# Designing a minibinder against a GGDEF domain-containing protein

The target is a GGDEF domain-containing protein from Thermoleophilia.

Target sequence: MNGSGHRRRGSDGRPRPSLIAPTPAGPLGVPDPDGVCRSIDLALSEARRGRRHLTLVAIDVHGADLDLDLTLHRVADAIRNMVRHTDGIWRDSPSSLALLLADVDGPTVEPVLARIRLRLKDAFPGVTSMGRAAAPPGVKAADLLSLARGDRDV

Starting binder sequence: MEEEREKKIERIEDALEILEDIYFMFPLNKKMSKKELEKKAKKELKEMEEDEELKEFIKELKEEYKKKDGKLKIAISAYIKILRKELEELKQ

A model of the two together, with the target as the first chain:
Amino acid sequence: MNGSGHRRRGSDGRPRPSLIAPTPAGPLGVPDPDGVCRSIDLALSEARRGRRHLTLVAIDVHGADLDLDLTLHRVADAIRNMVRHTDGIWRDSPSSLALLLADVDGPTVEPVLARIRLRLKDAFPGVTSMGRAAAPPGVKAADLLSLARGDRDV
Amino acid sequence: MEEEREKKIERIEDALEILEDIYFMFPLNKKMSKKELEKKAKKELKEMEEDEELKEFIKELKEEYKKKDGKLKIAISAYIKILRKELEELKQ
């Protein structure tokens, strides 16, 4: 794989936005829960003004024999190839990612989630779990995260 | 001016791709025994050592291997983190 030729513009042709908040340790450095919530709250505010749908996906990594930093990085890389560059991916805890899918309403999100689940099951068998929550009106990032985390497979 | 920097970035990215594939064989490959995985990992590292552009990384990995008491999986994960930090610094 050549690193420079792997990344392209998203499906909508737009330049890469700030998918992952700038952090000293790269895209998924030290978990920054407050920064993640601020980013999600900004996106929720923008979506409300544009009357757009947002879905938050919570992905947890588990397994006693895993390096969590490396595994979360690799999970994020796998997901980035399956989503638009405008979708947000963050590390919201030491063992978890938050993925924000823009412009996806309830019926249209299911094929996207099915593809992500299949990819994670294939590439990370037995070490990931995933939940989601569509953003209700007026929801705050912290509450939306809690909803998505409560949806995770057990 | 940045030809050397971009060339180094590309080499590090190539090394990371290989080393991460090797690392994740251990927790994710359910078809092979631990001994078979270790043998395969050592074979792939030797192929990397025979590559003129990548052999420098194997020299450095061997130093991590010594520091980790010959525990290959731990040495690989530690070295991957070192390379990712170096890559971030080059890309800043």

All structures and binding effects described here are computed estimates that await experimental confirmation.

## Charged side chains on helices 1 and 4

The first design makes R84→W on binder helix 4, where the arginine lies against target H73 and hydrogen-bonds to it. Following R84→W, the binder is predicted to bind the target more strongly. The tryptophan gives up the hydrogen bond but covers target D69, L70 and H73, and its broad ring probably fits this surface better than a flexible, charged chain. The binder also shifts, bringing its K73 to the backbone of target D65, its S77 to target D67 and its K81 to target D69. W84 is carried forward.

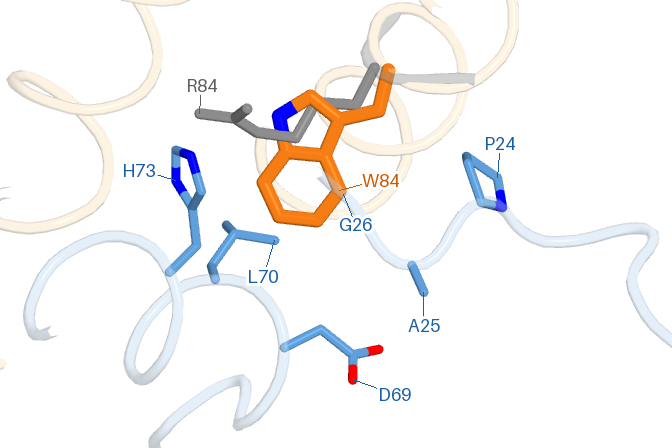
R84→W, with the old side chain in gray overlaid on the new pose, the new one in orange, and target P24, A25, G26, D69, L70 and H73 in blue. Throughout, dashed lines are the polar contacts of just the one model drawn; a bond that most other predictions lack is treated as absent in the text.

On binder helix 1, D21→A replaces an aspartate that forms a salt bridge with target R74. The mutation leaves a weaker predicted binder than the best design so far. Alanine makes no lasting contact and the binder moves, suggesting that the charge pair helps to position it at this stage. D21 stays.

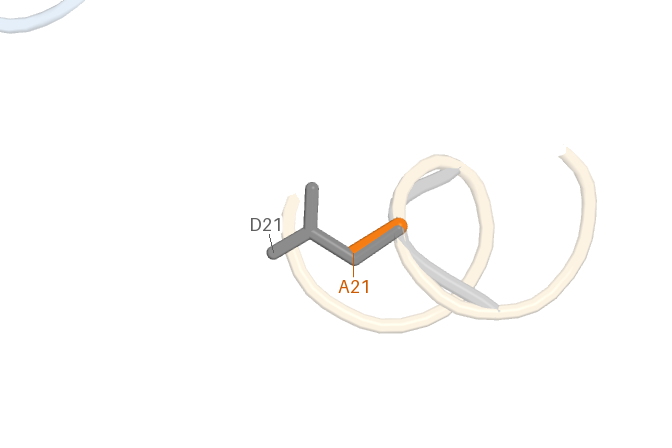
D21→A, with no target residue near enough to be drawn.

K73→N alters a helix 4 lysine that bonds to both the side chain and the backbone of target D65. The binder with K73→N is a comparable predicted hit to the best design so far. Asparagine has no steady partner, while binder Y23 gains a hydrogen bond to the backbone of target D65, which may offset the loss. The mutation is not kept.

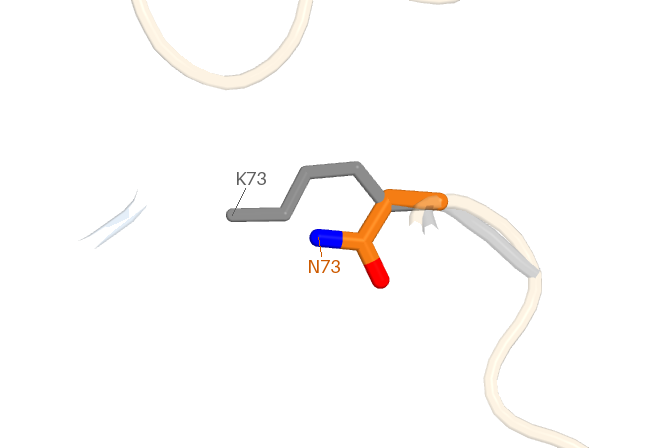
K73→N, with no target residue within drawing range.

K73→H puts a histidine in place of the same link to target D65. With K73→H, the modelled hold on the target is essentially unchanged. The binder repositions, and histidine also fails to engage the target. Since both replacements are tolerated, the lysine's bonds seem to add little, as is common for charge pairs exposed to water. K73 remains for the next design.

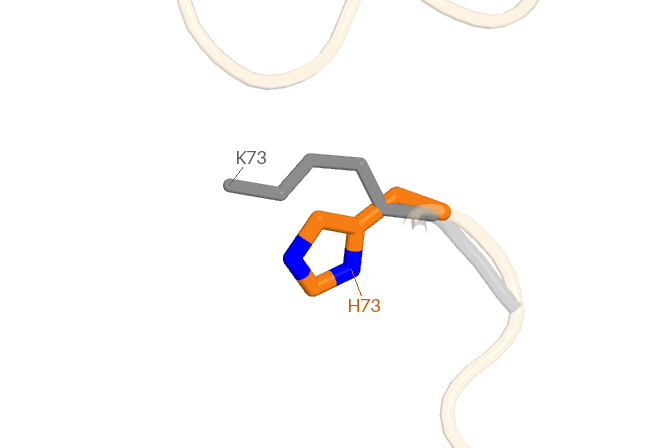
K73→H, without any nearby target residue to show.

K81→E reverses the charge of a binder lysine that forms salt bridges with target D67 and D69 and rests against target L70. For the K81→E variant, the predicted affinity declines sharply. No reliable bound arrangement emerges, so its contacts cannot be read. The likely cause is that a glutamate facing these aspartates turns attraction into repulsion. K81 is retained.

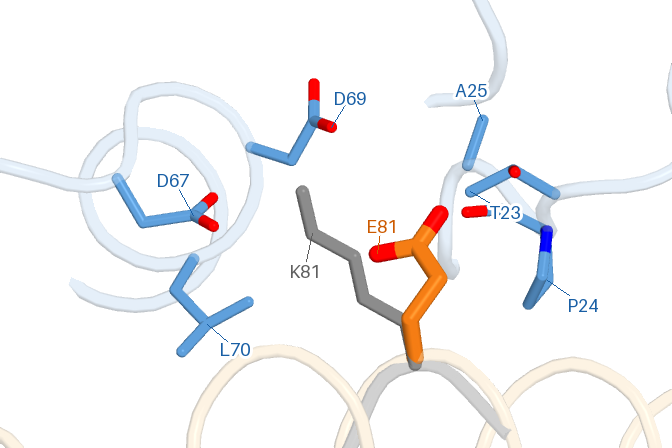
K81→E overlaid on the earlier pose, with target T23, P24, A25, D67, D69 and L70.

Near the end of binder helix 4, E89→Q neutralizes a glutamate that has no steady contact with the target. Variant E89→Q behaves in the prediction as a binder equivalent to the best design so far. The pose changes, but glutamine likewise finds no partner, so this charge appears to matter little. The mutation is set aside.

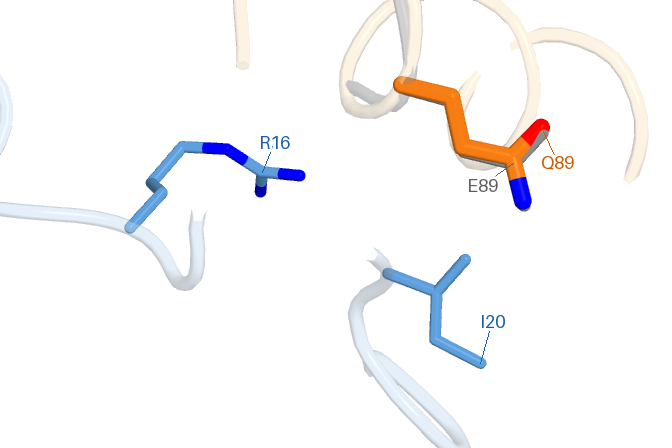
E89→Q, shown with target R16 and I20.

## The face of helix 1 and positions outside the interface

F24→L shrinks a binder side chain that lies against target L70, T71 and R74. Following F24→L, the binder is expected to bind about as strongly as before. Leucine still reaches target L70 and R74, though not T71. Elsewhere, binder E20 settles against target R74 and binder K81 leaves target L70. A smaller hydrophobic group seems sufficient here, but it brings no advantage and F24 stays.

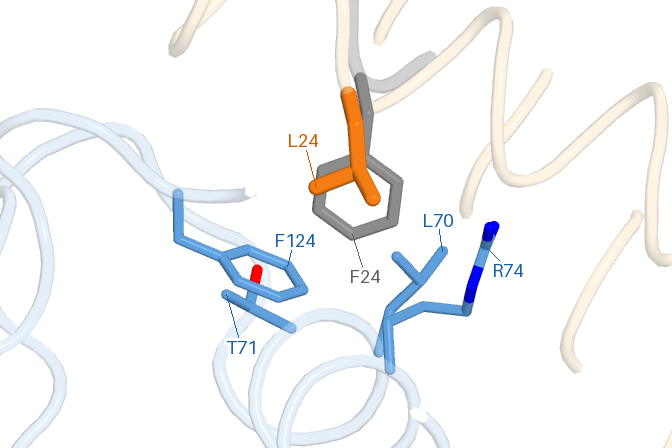
F24→L among target L70, T71, R74 and F124.

The next design combines E20→Y/P27→M. Binder E20 forms a salt bridge with target R74, and binder P27 touches target L66. The pair leaves a stronger predicted binder than the best design so far. Y20 lies against target L70, H73 and R74 and hydrogen-bonds to H73, while M27 reaches target D65 as well as L66.

Neighboring contacts rearrange too. Binder E17 takes over from binder D21 in pairing with target R74, and binder F24 meets target F124. Binder K73 loses its backbone bond to target D65, and binder K81 comes off target L70. Broader packing plausibly explains the gain, although this design cannot divide the credit between the mutations. Both are carried forward.

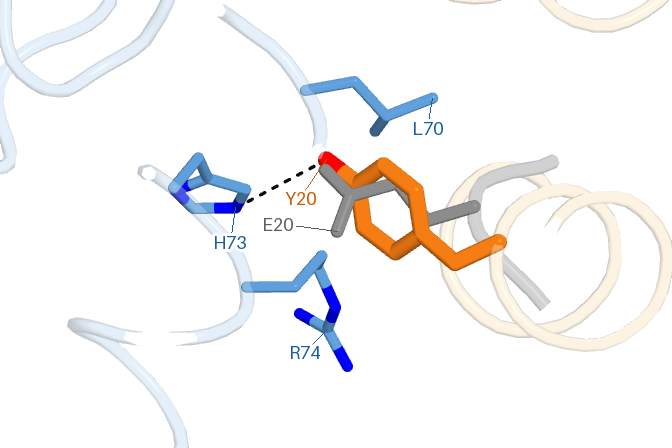
E20→Y beside target L70, H73 and R74.

K8→R/L37→K/K73→E changes binder helices 1, 2 and 4, respectively, at positions that now have no steady contact with the target. The binder with these mutations is a stronger predicted hit than the best design so far. None of the new side chains engages the target either, so the contacts do not explain the gain. All three mutations are carried forward together.

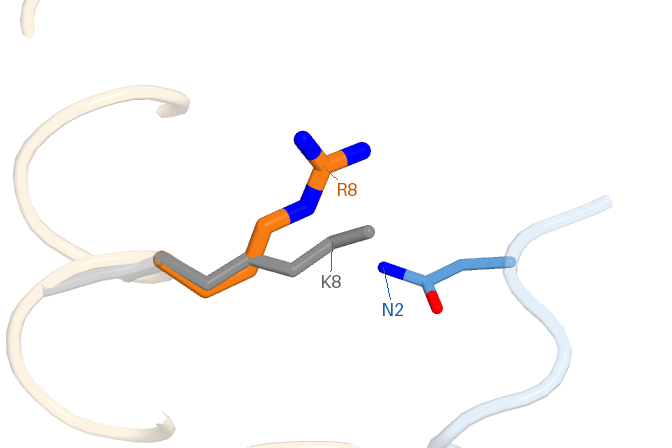
K8→R, shown with target N2.

## The side chains around target L70, H73 and R74

Y20→E/W84→R restores two of the binder's starting residues. Y20 touches target L70 and R74 and hydrogen-bonds to H73, while W84 now spreads over target G26, P27, D69, L70 and H73. With Y20→E/W84→R, the predicted hold on the target loosens greatly. In a shifted pose, binder E20 and D21 pair with target R74 in place of binder E17, R84 bonds to target H73 again, and binder F24 leaves target F124. These polar contacts apparently cannot replace the packing of the aromatic rings. Y20 and W84 are retained.

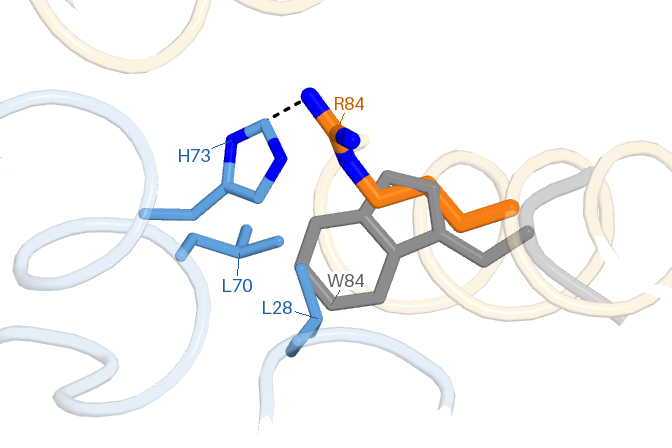
W84→R near target L28, L70 and H73.

Y23→F removes only the hydroxyl from a binder tyrosine that hydrogen-bonds to the backbone of target D67 and leans on target L70. For the Y23→F variant, the computed affinity declines steeply. The binder can no longer be placed on the target with confidence. Because phenylalanine keeps the ring, the loss points to the hydroxyl, whose bond probably fixes helix 1 against the target loop. Y23 stays.

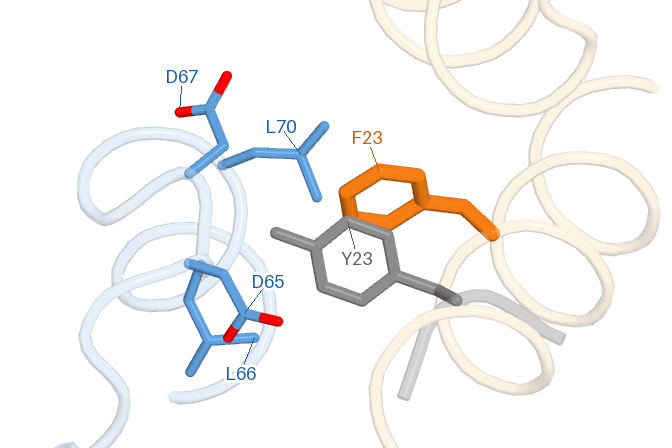
Y23→F with target D65, L66, D67 and L70.

In F24→Q/L90→E, the binder's phenylalanine starts out against target L70, T71, R74 and F124, whereas its leucine has no steady target contact. Variant F24→Q/L90→E behaves in the prediction as a severely compromised binder. Q24 trades that packing for a hydrogen bond to the backbone of target A123, the pose shifts, and binder W84 loses target D69. E90 makes no contact. Given that leucine is tolerated at position 24 in an earlier design, lost hydrophobic character is the likelier cause, though L90→E may contribute. Neither mutation is kept.

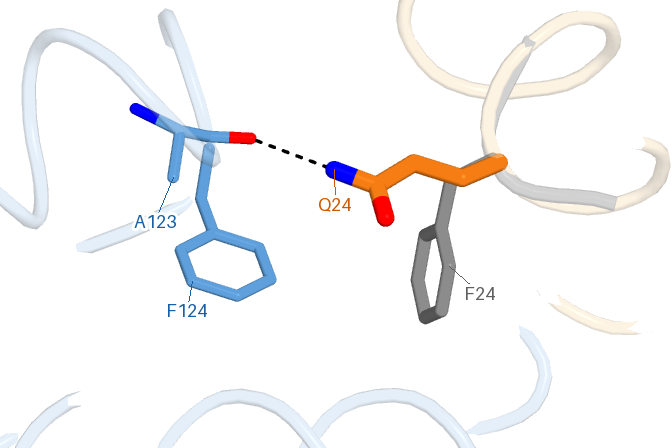
F24→Q next to target A123 and F124.

L28→F/W84→R changes the binder leucine that touches target F124 and V127, along with the tryptophan that covers target G26, P27, D69, L70 and H73. Following these mutations, the binder is predicted to bind far more weakly. There is no dependable pose to inspect. Losing the tryptophan probably hurts, given its benefit in the first design, and a bulkier residue at 28 might also crowd the target, but the effects cannot be separated. Both mutations are dropped.

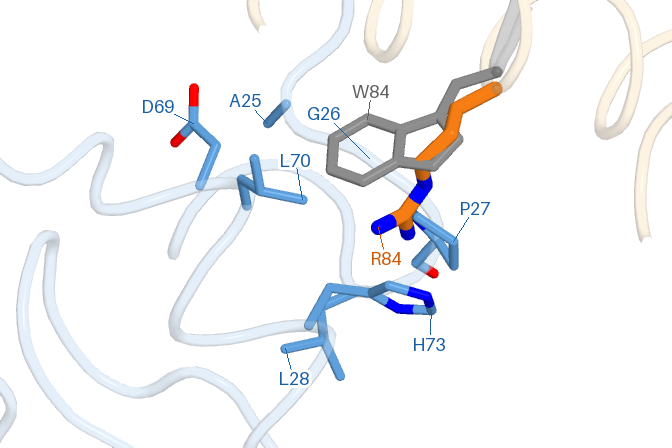
W84→R overlaid on the earlier pose, with target A25, G26, P27, L28, D69, L70 and H73.

Y20→S exchanges the binder tyrosine that contacts target L70, H73 and R74 for a small side chain that also bears a hydroxyl. The mutation leaves a much weaker predicted binder. Serine touches only target R74, and as the binder shifts, its D21 pairs with that arginine again. This single change isolates the value of Y20, whose ring probably both covers target L70 and carries the hydroxyl far enough to reach H73. Y20 is retained.

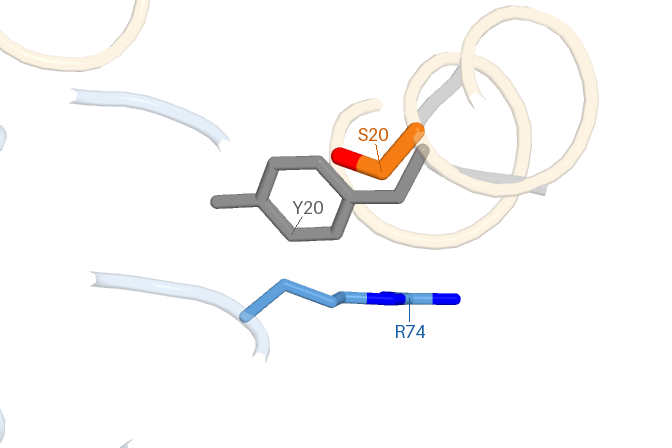
Y20→S beside target R74.

Y20→K/E86→L replaces the same tyrosine, with its contacts to target L70, H73 and R74, and a binder glutamate that has no steady target partner. The binder with Y20→K/E86→L is a far weaker predicted hit than the best design so far. K20 only grazes target H73 and R74, and L86 makes no contact. In the altered pose, binder D21 replaces E17 at target R74, binder K81 regains target L70, and binder F24 loses target F124. As with serine, the missing ring is the likely problem, perhaps compounded by a positive charge near the arginine. The pair is discarded.

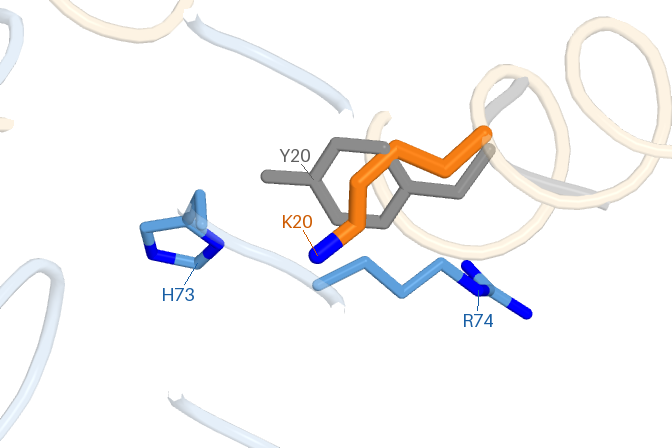
Y20→K beside target H73 and R74.

Y20→E/Y23→I/F24→A changes the aromatic residues of binder helix 1, all of which touch target L70. Y20 also contacts target H73 and R74, Y23 the backbone of target D67, and F24 target T71, R74 and F124. With these mutations, the modelled hold on the target loosens drastically. No trustworthy complex is obtained, plausibly because much of the packing around target L70 disappears along with the tyrosine hydrogen bonds. None of the mutations is kept.

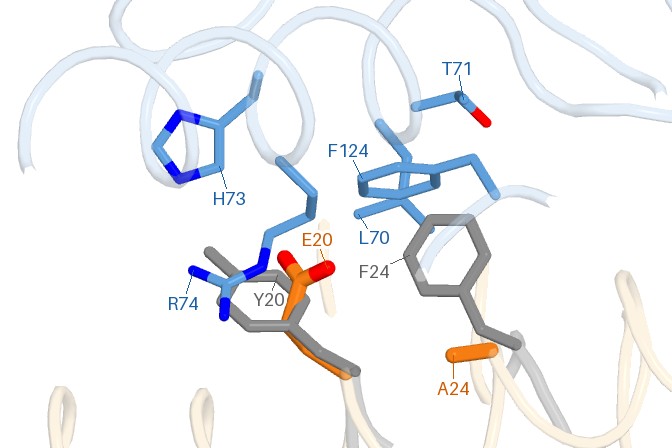
Y20→E/F24→A overlaid on the earlier pose, with target L70, T71, H73, R74 and F124.

E17→W/I80→T replaces a binder glutamate that pairs with target R74 while lying near the like-charged target D77, and a binder isoleucine that rests on target L70. For the E17→W/I80→T variant, the expected affinity declines markedly. The binder shifts, W17 lies against target R16, and T80 only brushes target L70. Any relief from repulsion by target D77 seems to be outweighed by the lost salt bridge, the reduced packing, or both. E17 and I80 stay.

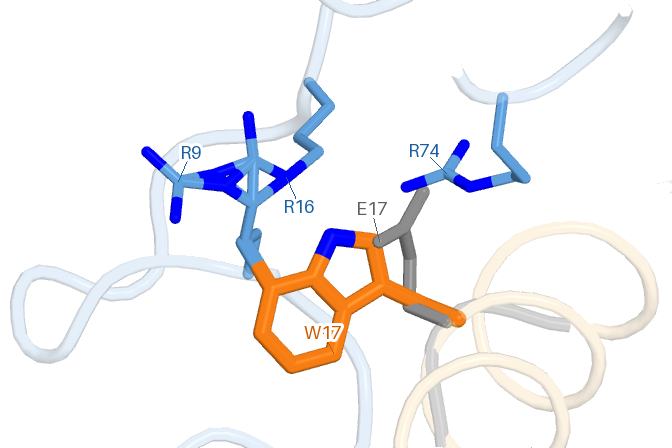
E17→W with target R9, R16 and R74.

## The interface as a whole

The best design overall carries K8→R/E20→Y/P27→M/L37→K/K73→E/R84→W. It is predicted to bind far better than the starting binder, and its interface is modelled with confidence.

Final binder sequence: MEEEREKRIERIEDALEILYDIYFMFMLNKKMSKKEKEKKAKKELKEMEEDEELKEFIKELKEEYKKKDGKLEIAISAYIKILWKELEELKQ

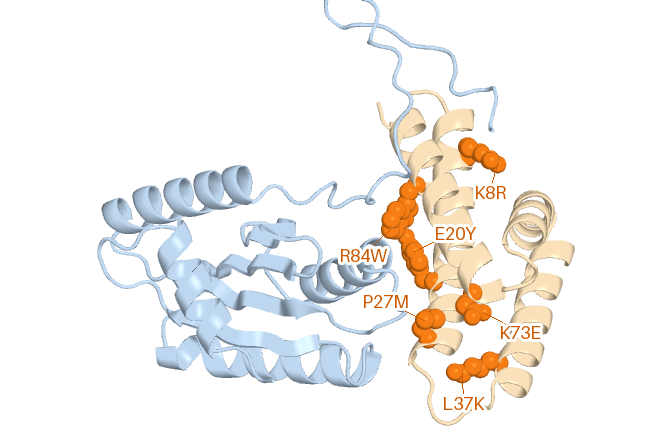
The final complex, with the target in pale blue, the binder in pale orange, and side chains that differ from the start as orange spheres.

The predictions favor a binder that surrounds target L70 with aromatic and hydrophobic side chains from positions 20, 23, 24, 80 and 84. Single mutations support tryptophan at 84, tyrosine at 20 to reach target H73, and tyrosine at 23 to bond with the backbone of target D67. Position 24 appears to need a sizeable hydrophobic residue, with phenylalanine and leucine equivalent where compared. Binder M27, L28 and I80 add packing, although they are tested only alongside other mutations.

Around this core, the predictions favor a positive charge at binder position 81, facing target D67 and D69, and an acidic partner for target R74, supplied by binder E17 in the final design. They disfavor an acid at 81, small or charged residues at 20, loss of the hydroxyl at 23, a return to arginine at 84, and probably polar residues at 24 and 80. At positions 20 and 84 in particular, a charged side chain that makes a polar contact is predicted to be a poor exchange for a well-packed ring.